# Swap by swap: a minibinder for a PhoU domain-containing protein

The target is a PhoU domain-containing protein from Sphingomonadales.

Target sequence: MTKRIDETSASLCAAVADEIRHARDLIEGLATQLVSDERFVTDYLDALQAFDLIIQHMDESADLLGRVADGHDIAGALARIRLNVMQHRLNNALAGE

Starting binder: NISFEEFMARYAGRMSILAVYHALERHPDIDEGLKEEILSVLEKDRDEASLEDLEKLYEKVEENISDERARRIILRAIEYLIRYYEELENQ

Folding the sequences together gives this model.
């Protein structure tokens, strides 16, 4: 049966997605402050771009959990991930079972 | 699925683009038409943006922005977007 995948599990996924978004907001706020500092940008531009990748992974993870919480089946939820490396890693993890 | 502008704003270097914004604000001697072109290509106003457009912008910035620090920040953002756009499937 499709979805009963545990109403408790769905609630947990939604809650974890919210926690990821809170953490992502904190990281984005910090990165935004650092980007306004000309000296930091000049010395650490590559490291600052790592913040972009971190934020993107967090957004994709939260959106994935949100889709699962909303009742999408796992395969459909994973197919909507836009970061190909992340999608492949997750597909491989599920196939290992 | 999503527009190119939404993709670029969400995934392709939002902090890099913000760094460009600050660099342009700090250097009012840069031609305003060029500033507008840079932001238009780097942000969500370019639904037809392409690698060719980014490469042309790179050359224009290299030739027309004399301040070394601003030029470096802007060129690096363009390089990031070129790499990200090329490597989308592999990331």
């Amino acid at each position: 049966m499709t979805k009963r995948i545990d109403e408790t599990s769905a609630s947990l996924c939604a809650a974890v997605a919210d926690e990821i978004r809170h953490a992502r907001d904190l990281i984005e706020g910090l990165a935004t402050q650092l980007v306004s500092d000309e000296r930091f940008v000049t010395d650490y531009l590559d490291a600052l771009q790592a913040f972009d990748l971190i934020i993107q992974h967090m957004d994709e993870s939260a959106d994935l959990l949100g889709r699962v919480a909303d009742g999408h089946d796992i395969a459909g939820a994973l197919a909507r991930i836009r970061l190909n490396v992340m999608q492949h890693r997750l597909n491989n993890a599920l196939a290992g079972e | 699925n999503i527009s190119f502008e939404e993709f670029m704003a969400r995934y392709a270097g939002r902090m890099s683009i913000l760094a460009v914004y600050h660099a342009l604000e700090r250097h009012p001697d840069i031609d305003e038409g060029l500033k507008e072109e840079i932001l238009s290509v780097l942000e969500k106003d370019r639904d037809e943006a392409s690698l060719e457009d980014l490469e042309k912008l790179y050359e224009k910035v290299e030739e027309n922005i004399s301040d070394e620090r601003a030029r470096r920040i802007i060129l690096r953002a363009i390089e990031y977007l070129i790499r990200y756009y090329e490597e989308l499937e592999n990331q």

All structures and binding effects here are computed, and would need experiments to confirm them.

## 1. H22N

Q: What does H22N do in the binder's second helix?

A: It is predicted to be neutral. His22 packs against target Val35 and Ser36, while asparagine hydrogen-bonds to the Val35 backbone, perhaps an even trade. The starting design remains the template, the best so far.

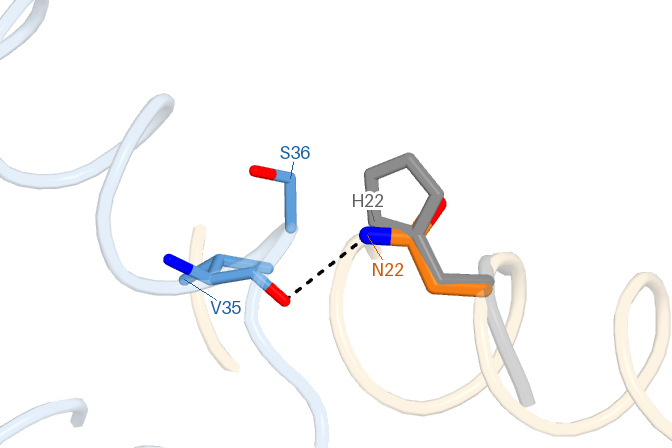
H22N beside target Val35 and Ser36, with the old side chain gray, the new one orange and target residues blue. Dashes in these pictures mark polar contacts in a single prediction; the text goes by what most predictions agree on, which may be fewer bonds.

## 2. R14F and R69K

Q: How do R14F in helix 2 and R69K in helix 5 fare together?

A: Predicted affinity is lower. In the template, binder Arg14 forms a salt bridge with target Glu28, and Arg69 with target Glu38. Phenylalanine drops the charge and lysine keeps it, but the variant has no reliable pose, and neither swap can be singled out.

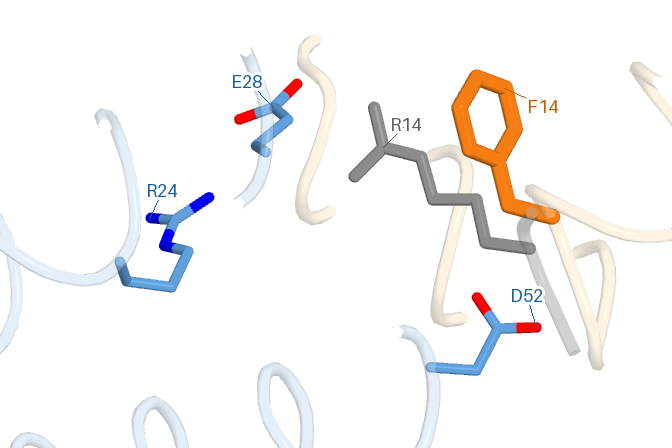
R14F with target Arg24, Glu28 and Asp52.

## 3. R72Y

Q: Does R72Y in helix 5 make a difference?

A: Computed binding is about level, so the template stays. Binder Arg72 hydrogen-bonds to the backbone of target Thr42. That bond may be dispensable, though the variant's placement is too uncertain to show what tyrosine does.

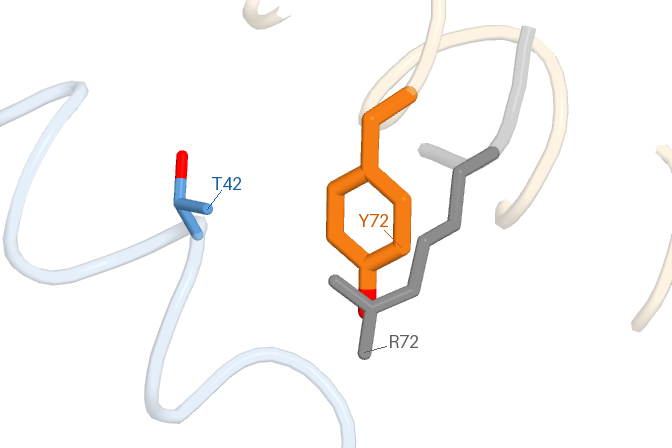
R72Y near target Thr42.

## 4. A19P

Q: What follows from A19P in helix 2?

A: A predicted loss. Binder Ala19 rests against target Val41. Proline lacks the amide hydrogen a helix needs and may distort this segment, although no dependable pose emerges.

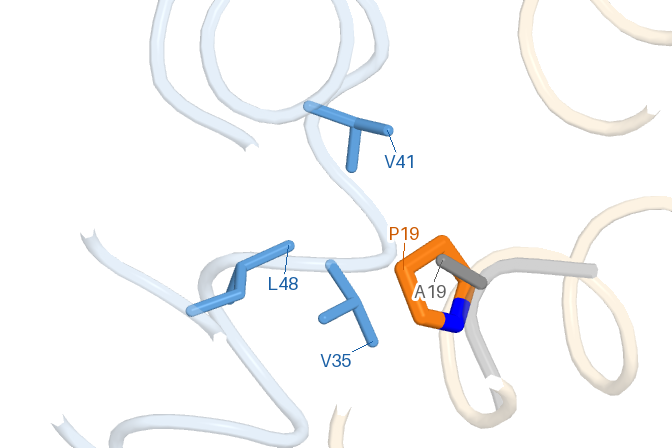
A19P among target Val35, Val41 and Leu48.

## 5. R14E

Q: What if R14E reverses a charge on the binder?

A: Computed binding goes down. Arg14 lies near target Arg24 but pairs with target Glu28. The new pose is unresolved, but glutamate plausibly loses more by repelling Glu28 than it gains from Arg24.

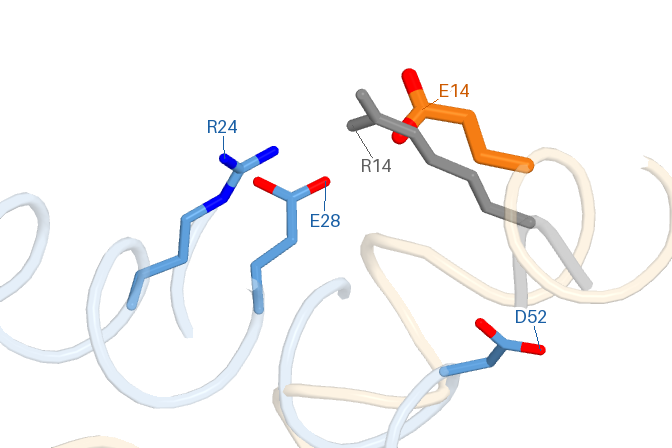
R14E, laid onto the earlier design's pose, with target Arg24, Glu28 and Asp52.

## 6. L18M and E89H

Q: How does the binder respond to L18M in helix 2 with E89H in helix 5?

A: The pair is predicted to be harmless, and is not kept. Methionine, also hydrophobic, covers target Thr32 and Val35 as leucine does. Neither residue at binder position 89 makes steady target contact. The pose shifts, and binder Tyr11 leaves target Gln56.

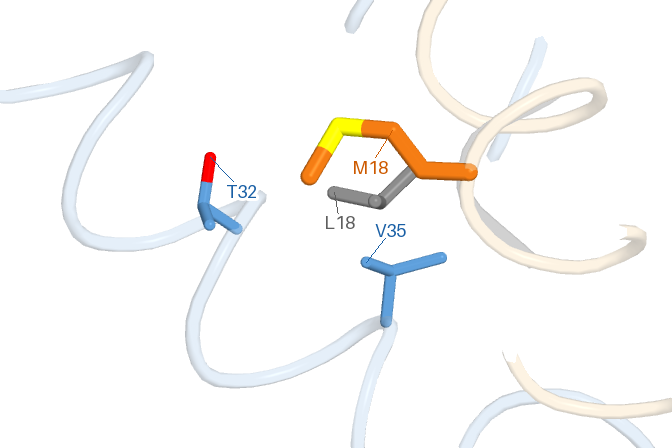
L18M against target Thr32 and Val35.

## 7. R76L

Q: What comes of R76L in helix 5?

A: Predicted affinity hardly moves, leaving the template in place. Leucine retains the packing on target Leu45 but forfeits the salt bridge to target Asp46. A shifted pose may compensate, as binder Phe7, Tyr11 and His27 gain contacts with target Glu60, Asp59 and Glu38, respectively.

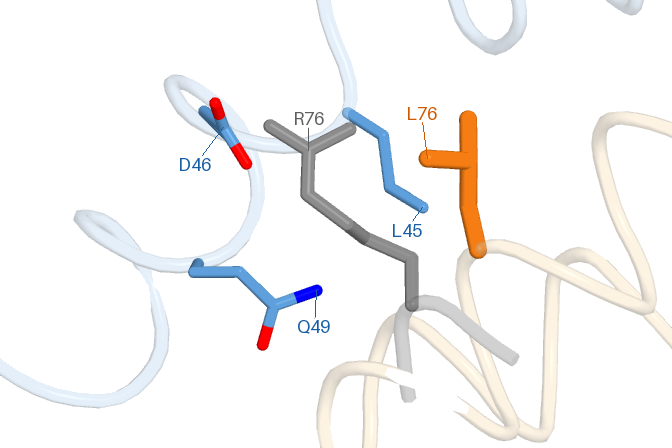
R76L with target Leu45, Asp46 and Gln49.

## 8. R14N and H22T

Q: What happens with R14N and H22T, two small polar replacements in helix 2?

A: Together they are predicted to be deleterious, and the pose is uncertain. Asparagine cannot form a salt bridge to target Glu28, and threonine offers target Val35 less surface than histidine. Either could contribute.

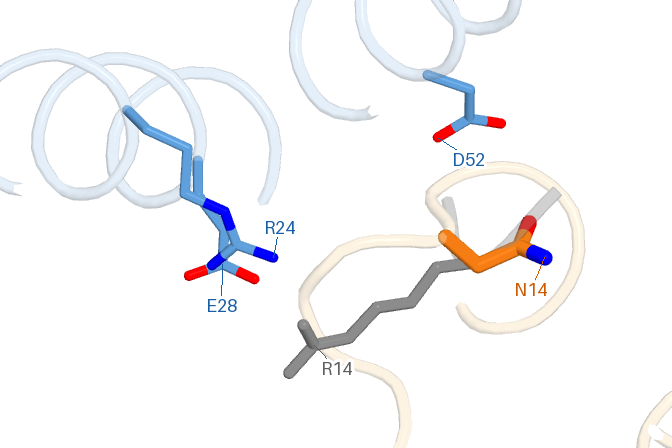
R14N with target Arg24, Glu28 and Asp52.

## 9. A19R

Q: How does A19R compare with the template?

A: Predicted affinity is lower. A long, charged side chain probably fits poorly where alanine meets hydrophobic target Val41, though there is no trustworthy pose to confirm it.

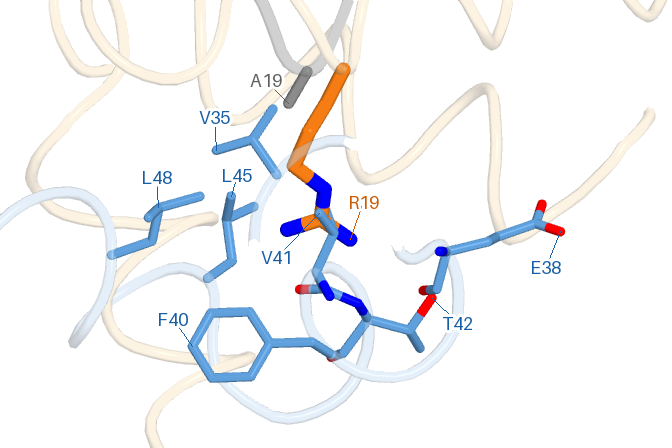
A19R, laid onto the earlier design's pose, amid target Val35, Glu38, Phe40, Val41, Thr42, Leu45 and Leu48.

## 10. Y80P

Q: What is the effect of Y80P in helix 5?

A: Computed binding goes up, and this variant becomes the template. Tyrosine packs on target Gln49, which proline only grazes. Binder Phe4 gains contact with target Leu53, while binder Tyr11 loses target Gln56. Proline usually strains a helix, and these contacts do not clearly explain the gain.

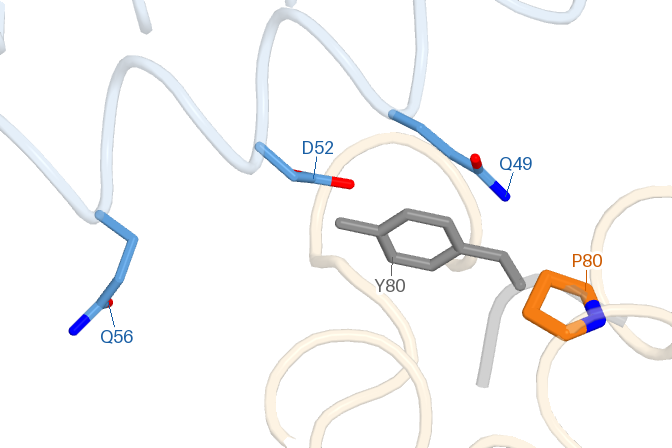
Y80P with target Gln49, Asp52 and Gln56.

## 11. R76Y

Q: Does R76Y change the picture?

A: It is predicted to be neutral and is not adopted. Tyrosine packs on target Leu45, Leu48 and Gln49, and hydrogen-bonds to Asp46 and the Leu45 backbone. Binder Met15 and Ala19 also gain packing. Losing the Asp46 salt bridge, and bringing binder Arg69 near target Arg39, may cancel those benefits.

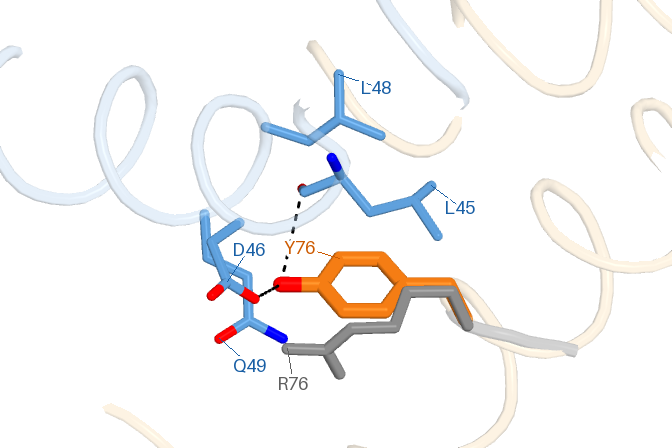
R76Y with target Leu45, Asp46, Leu48 and Gln49.

## 12. R14H and R69Y

Q: Where do R14H and R69Y lead?

A: To a large predicted loss, with no reliable pose. In this template, binder Arg14 makes a backbone hydrogen bond to target Asp52, and Arg69 packs on target Glu38 and Thr42. Removing positive charge opposite an acidic surface may be the cost, but the swaps cannot be separated.

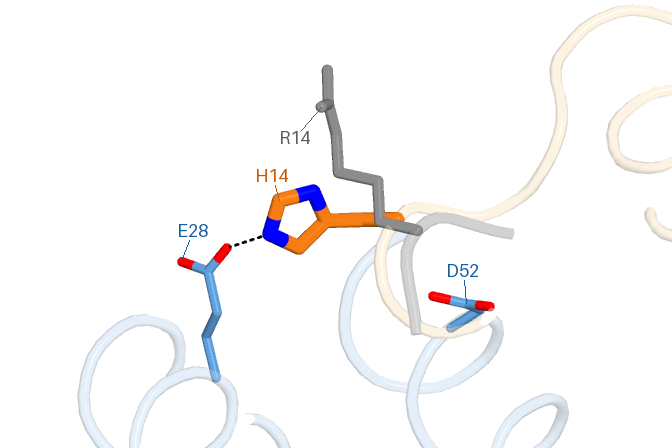
R14H with target Glu28 and Asp52.

## 13. M15L

Q: What about M15L, one hydrophobic residue for another in helix 2?

A: The swap is predicted to be harmful. Binder Met15 nestles against target Ala31, Val35 and Asp52. Branched leucine may fit less well than flexible methionine, although its placement is uncertain.

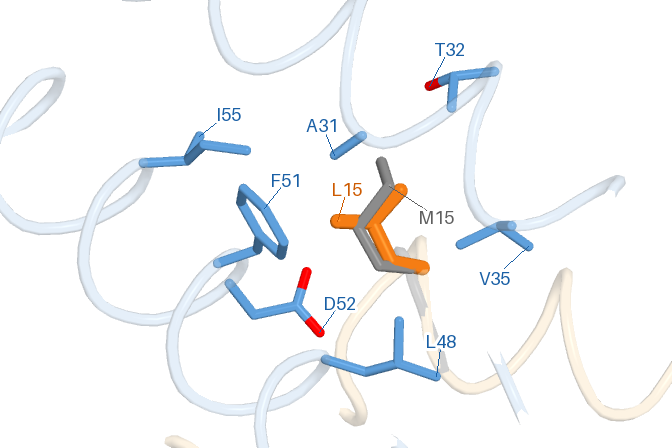
M15L among target Ala31, Thr32, Val35, Leu48, Phe51, Asp52 and Ile55.

## 14. H27R and P80I

Q: What results from H27R in a binder loop plus P80I in helix 5?

A: Predicted affinity is much higher, and both swaps enter the template. His27 only brushes target Glu38, whereas arginine forms a salt bridge with it. Ile80, better suited to a helix than proline, packs on target Leu45, Asp46 and Gln49. Either swap may drive the gain.

Elsewhere, binder Met15 trades packing on target Val35 and Asp52 for Leu48 and Phe51. Binder Ser16 gains a hydrogen bond to target Gln49, and binder Leu18 leaves target Thr32.

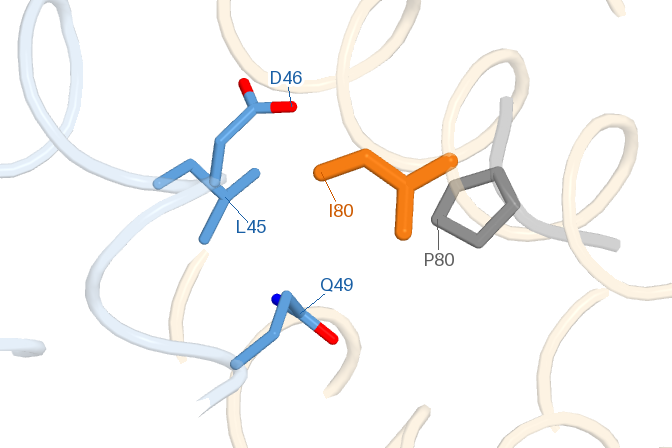
P80I, with the old binder laid onto the new pose, beside target Leu45, Asp46 and Gln49.

## 15. R14A

Q: What does trimming a side chain with R14A do?

A: Computed binding goes down sharply, and the pose becomes uncertain. Here binder Arg14 both packs on target Glu28 and pairs with its charge. Alanine can do little of either, which suggests that arginine's length and charge matter.

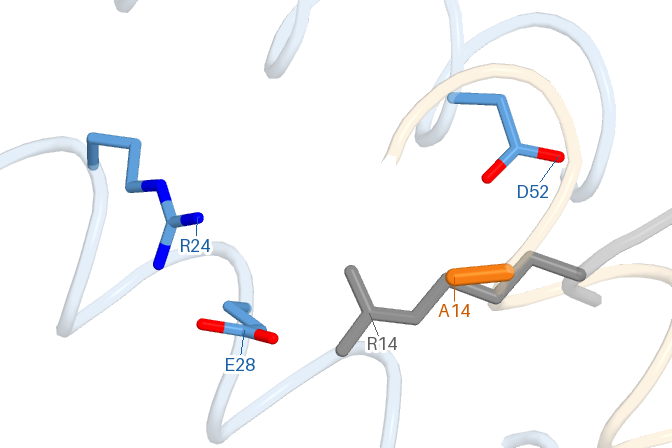
R14A with target Arg24, Glu28 and Asp52.

## 16. R26Q and I73V

Q: How do R26Q in helix 2 and I73V in helix 5 turn out?

A: They bring a predicted loss. Glutamine gives up Arg26's salt bridge to target Glu38 and its hydrogen bond to the target Ser36 backbone. Valine keeps Ile73's contact with target Val41 but no longer reaches Glu38. Both loosen the hold on that glutamate, so either may be responsible.

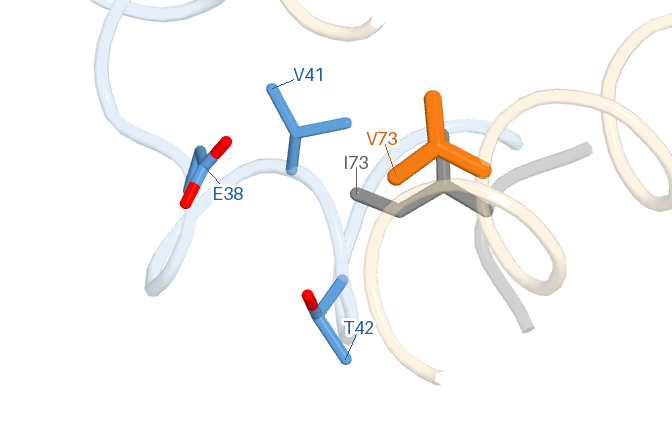
I73V with target Glu38, Val41 and Thr42.

## 17. R14H and A77L

Q: What if R14H is paired with A77L in helix 5?

A: Predicted affinity is far lower. Binder His14 makes a backbone hydrogen bond to target Asp52 but loses Glu28. Leu77 only skims target Leu45 and Gln49, adding little over alanine. Binder Asn1, Ile2 and Met15 also lose their hold on target Arg82, Asn84 and Leu48, respectively. Earlier variants implicate position 14, without clearing A77L.

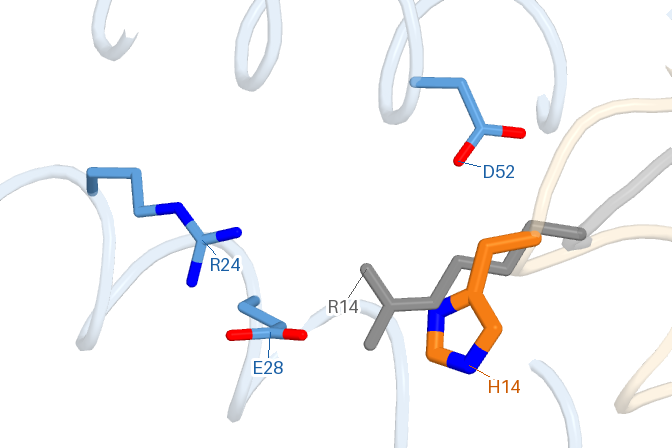
R14H with target Arg24, Glu28 and Asp52.

## 18. A12R and A19G

Q: How does the binder fare with A12R in a loop and A19G in helix 2?

A: The pair is predicted to be strongly deleterious, with no dependable pose. Binder Ala12 makes only glancing contact with target Asp52, and arginine adds bulk there. Glycine removes the methyl group facing target Val41 and may loosen the helix. Their separate effects are unknown.

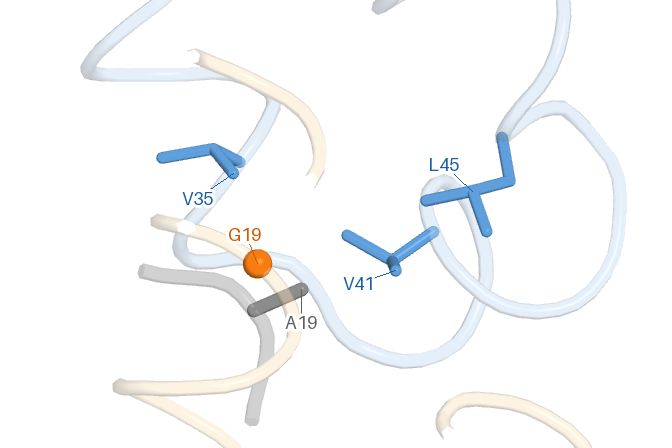
A19G with target Val35, Val41 and Leu45.

## 19. Y58K

Q: Does Y58K in helix 4 matter?

A: It is predicted to be beneficial and joins the template. Neither tyrosine nor lysine touches the target steadily, so contacts do not explain the gain. An effect on the binder's own fold or overall charge is possible.

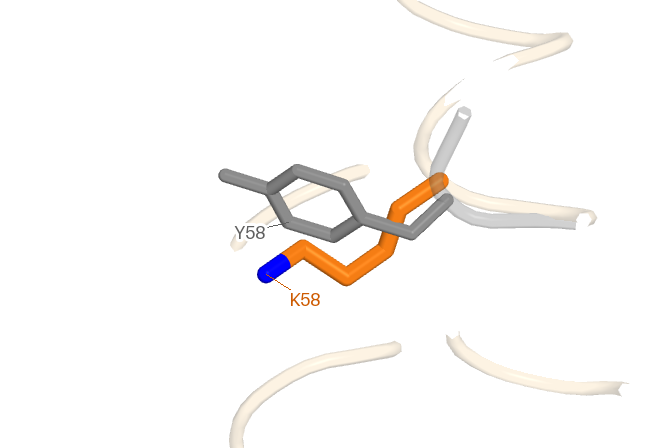
Y58K, with no target residue close enough to be drawn.

## What this target wants

The best design carries H27R, Y58K and Y80I relative to the start. Its predicted affinity is much higher, and its interface is modelled with confidence.

Final binder: NISFEEFMARYAGRMSILAVYHALERRPDIDEGLKEEILSVLEKDRDEASLEDLEKLKEKVEENISDERARRIILRAIEILIRYYEELENQ

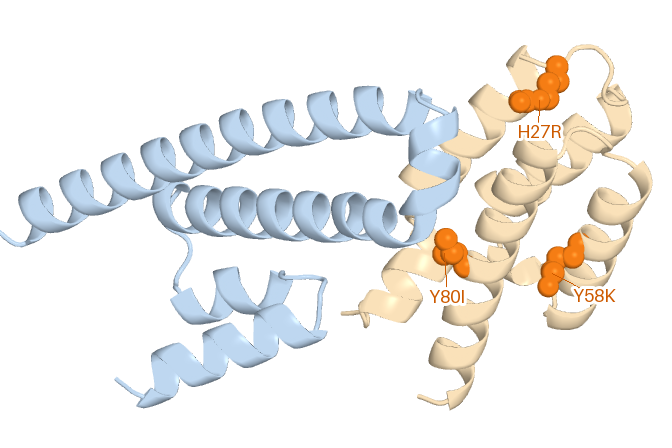
The final complex, with the target pale blue, the binder pale orange and side chains that differ from the start as orange spheres.

The predictions favor a hydrophobic center on binder helices 2 and 5. Flexible Met15 meets target Ala31, Leu48 and Phe51, and Leu18 covers target Val35. Small Ala19 and larger Ile73 meet target Val41, while Ile80 lies across target Leu45, Asp46 and Gln49. At the binder's N-terminus, Ile2 forms backbone hydrogen bonds with target Arg82 and Asn84.

Around this center, they favor positive charge: binder Arg26 and Arg27 pair with target Glu38, and Arg76 and Arg83 with target Asp46. Binder Arg14 appears especially important. Every variant replacing it lowers computed binding, even though its salt bridge to target Glu28 is absent from some models, including the final one.

Binder positions 18, 22, 72 and 76 seem to allow some variation. The predictions argue against replacing Arg14, putting leucine at 15, moving away from alanine at 19, or weakening the contacts around target Glu38.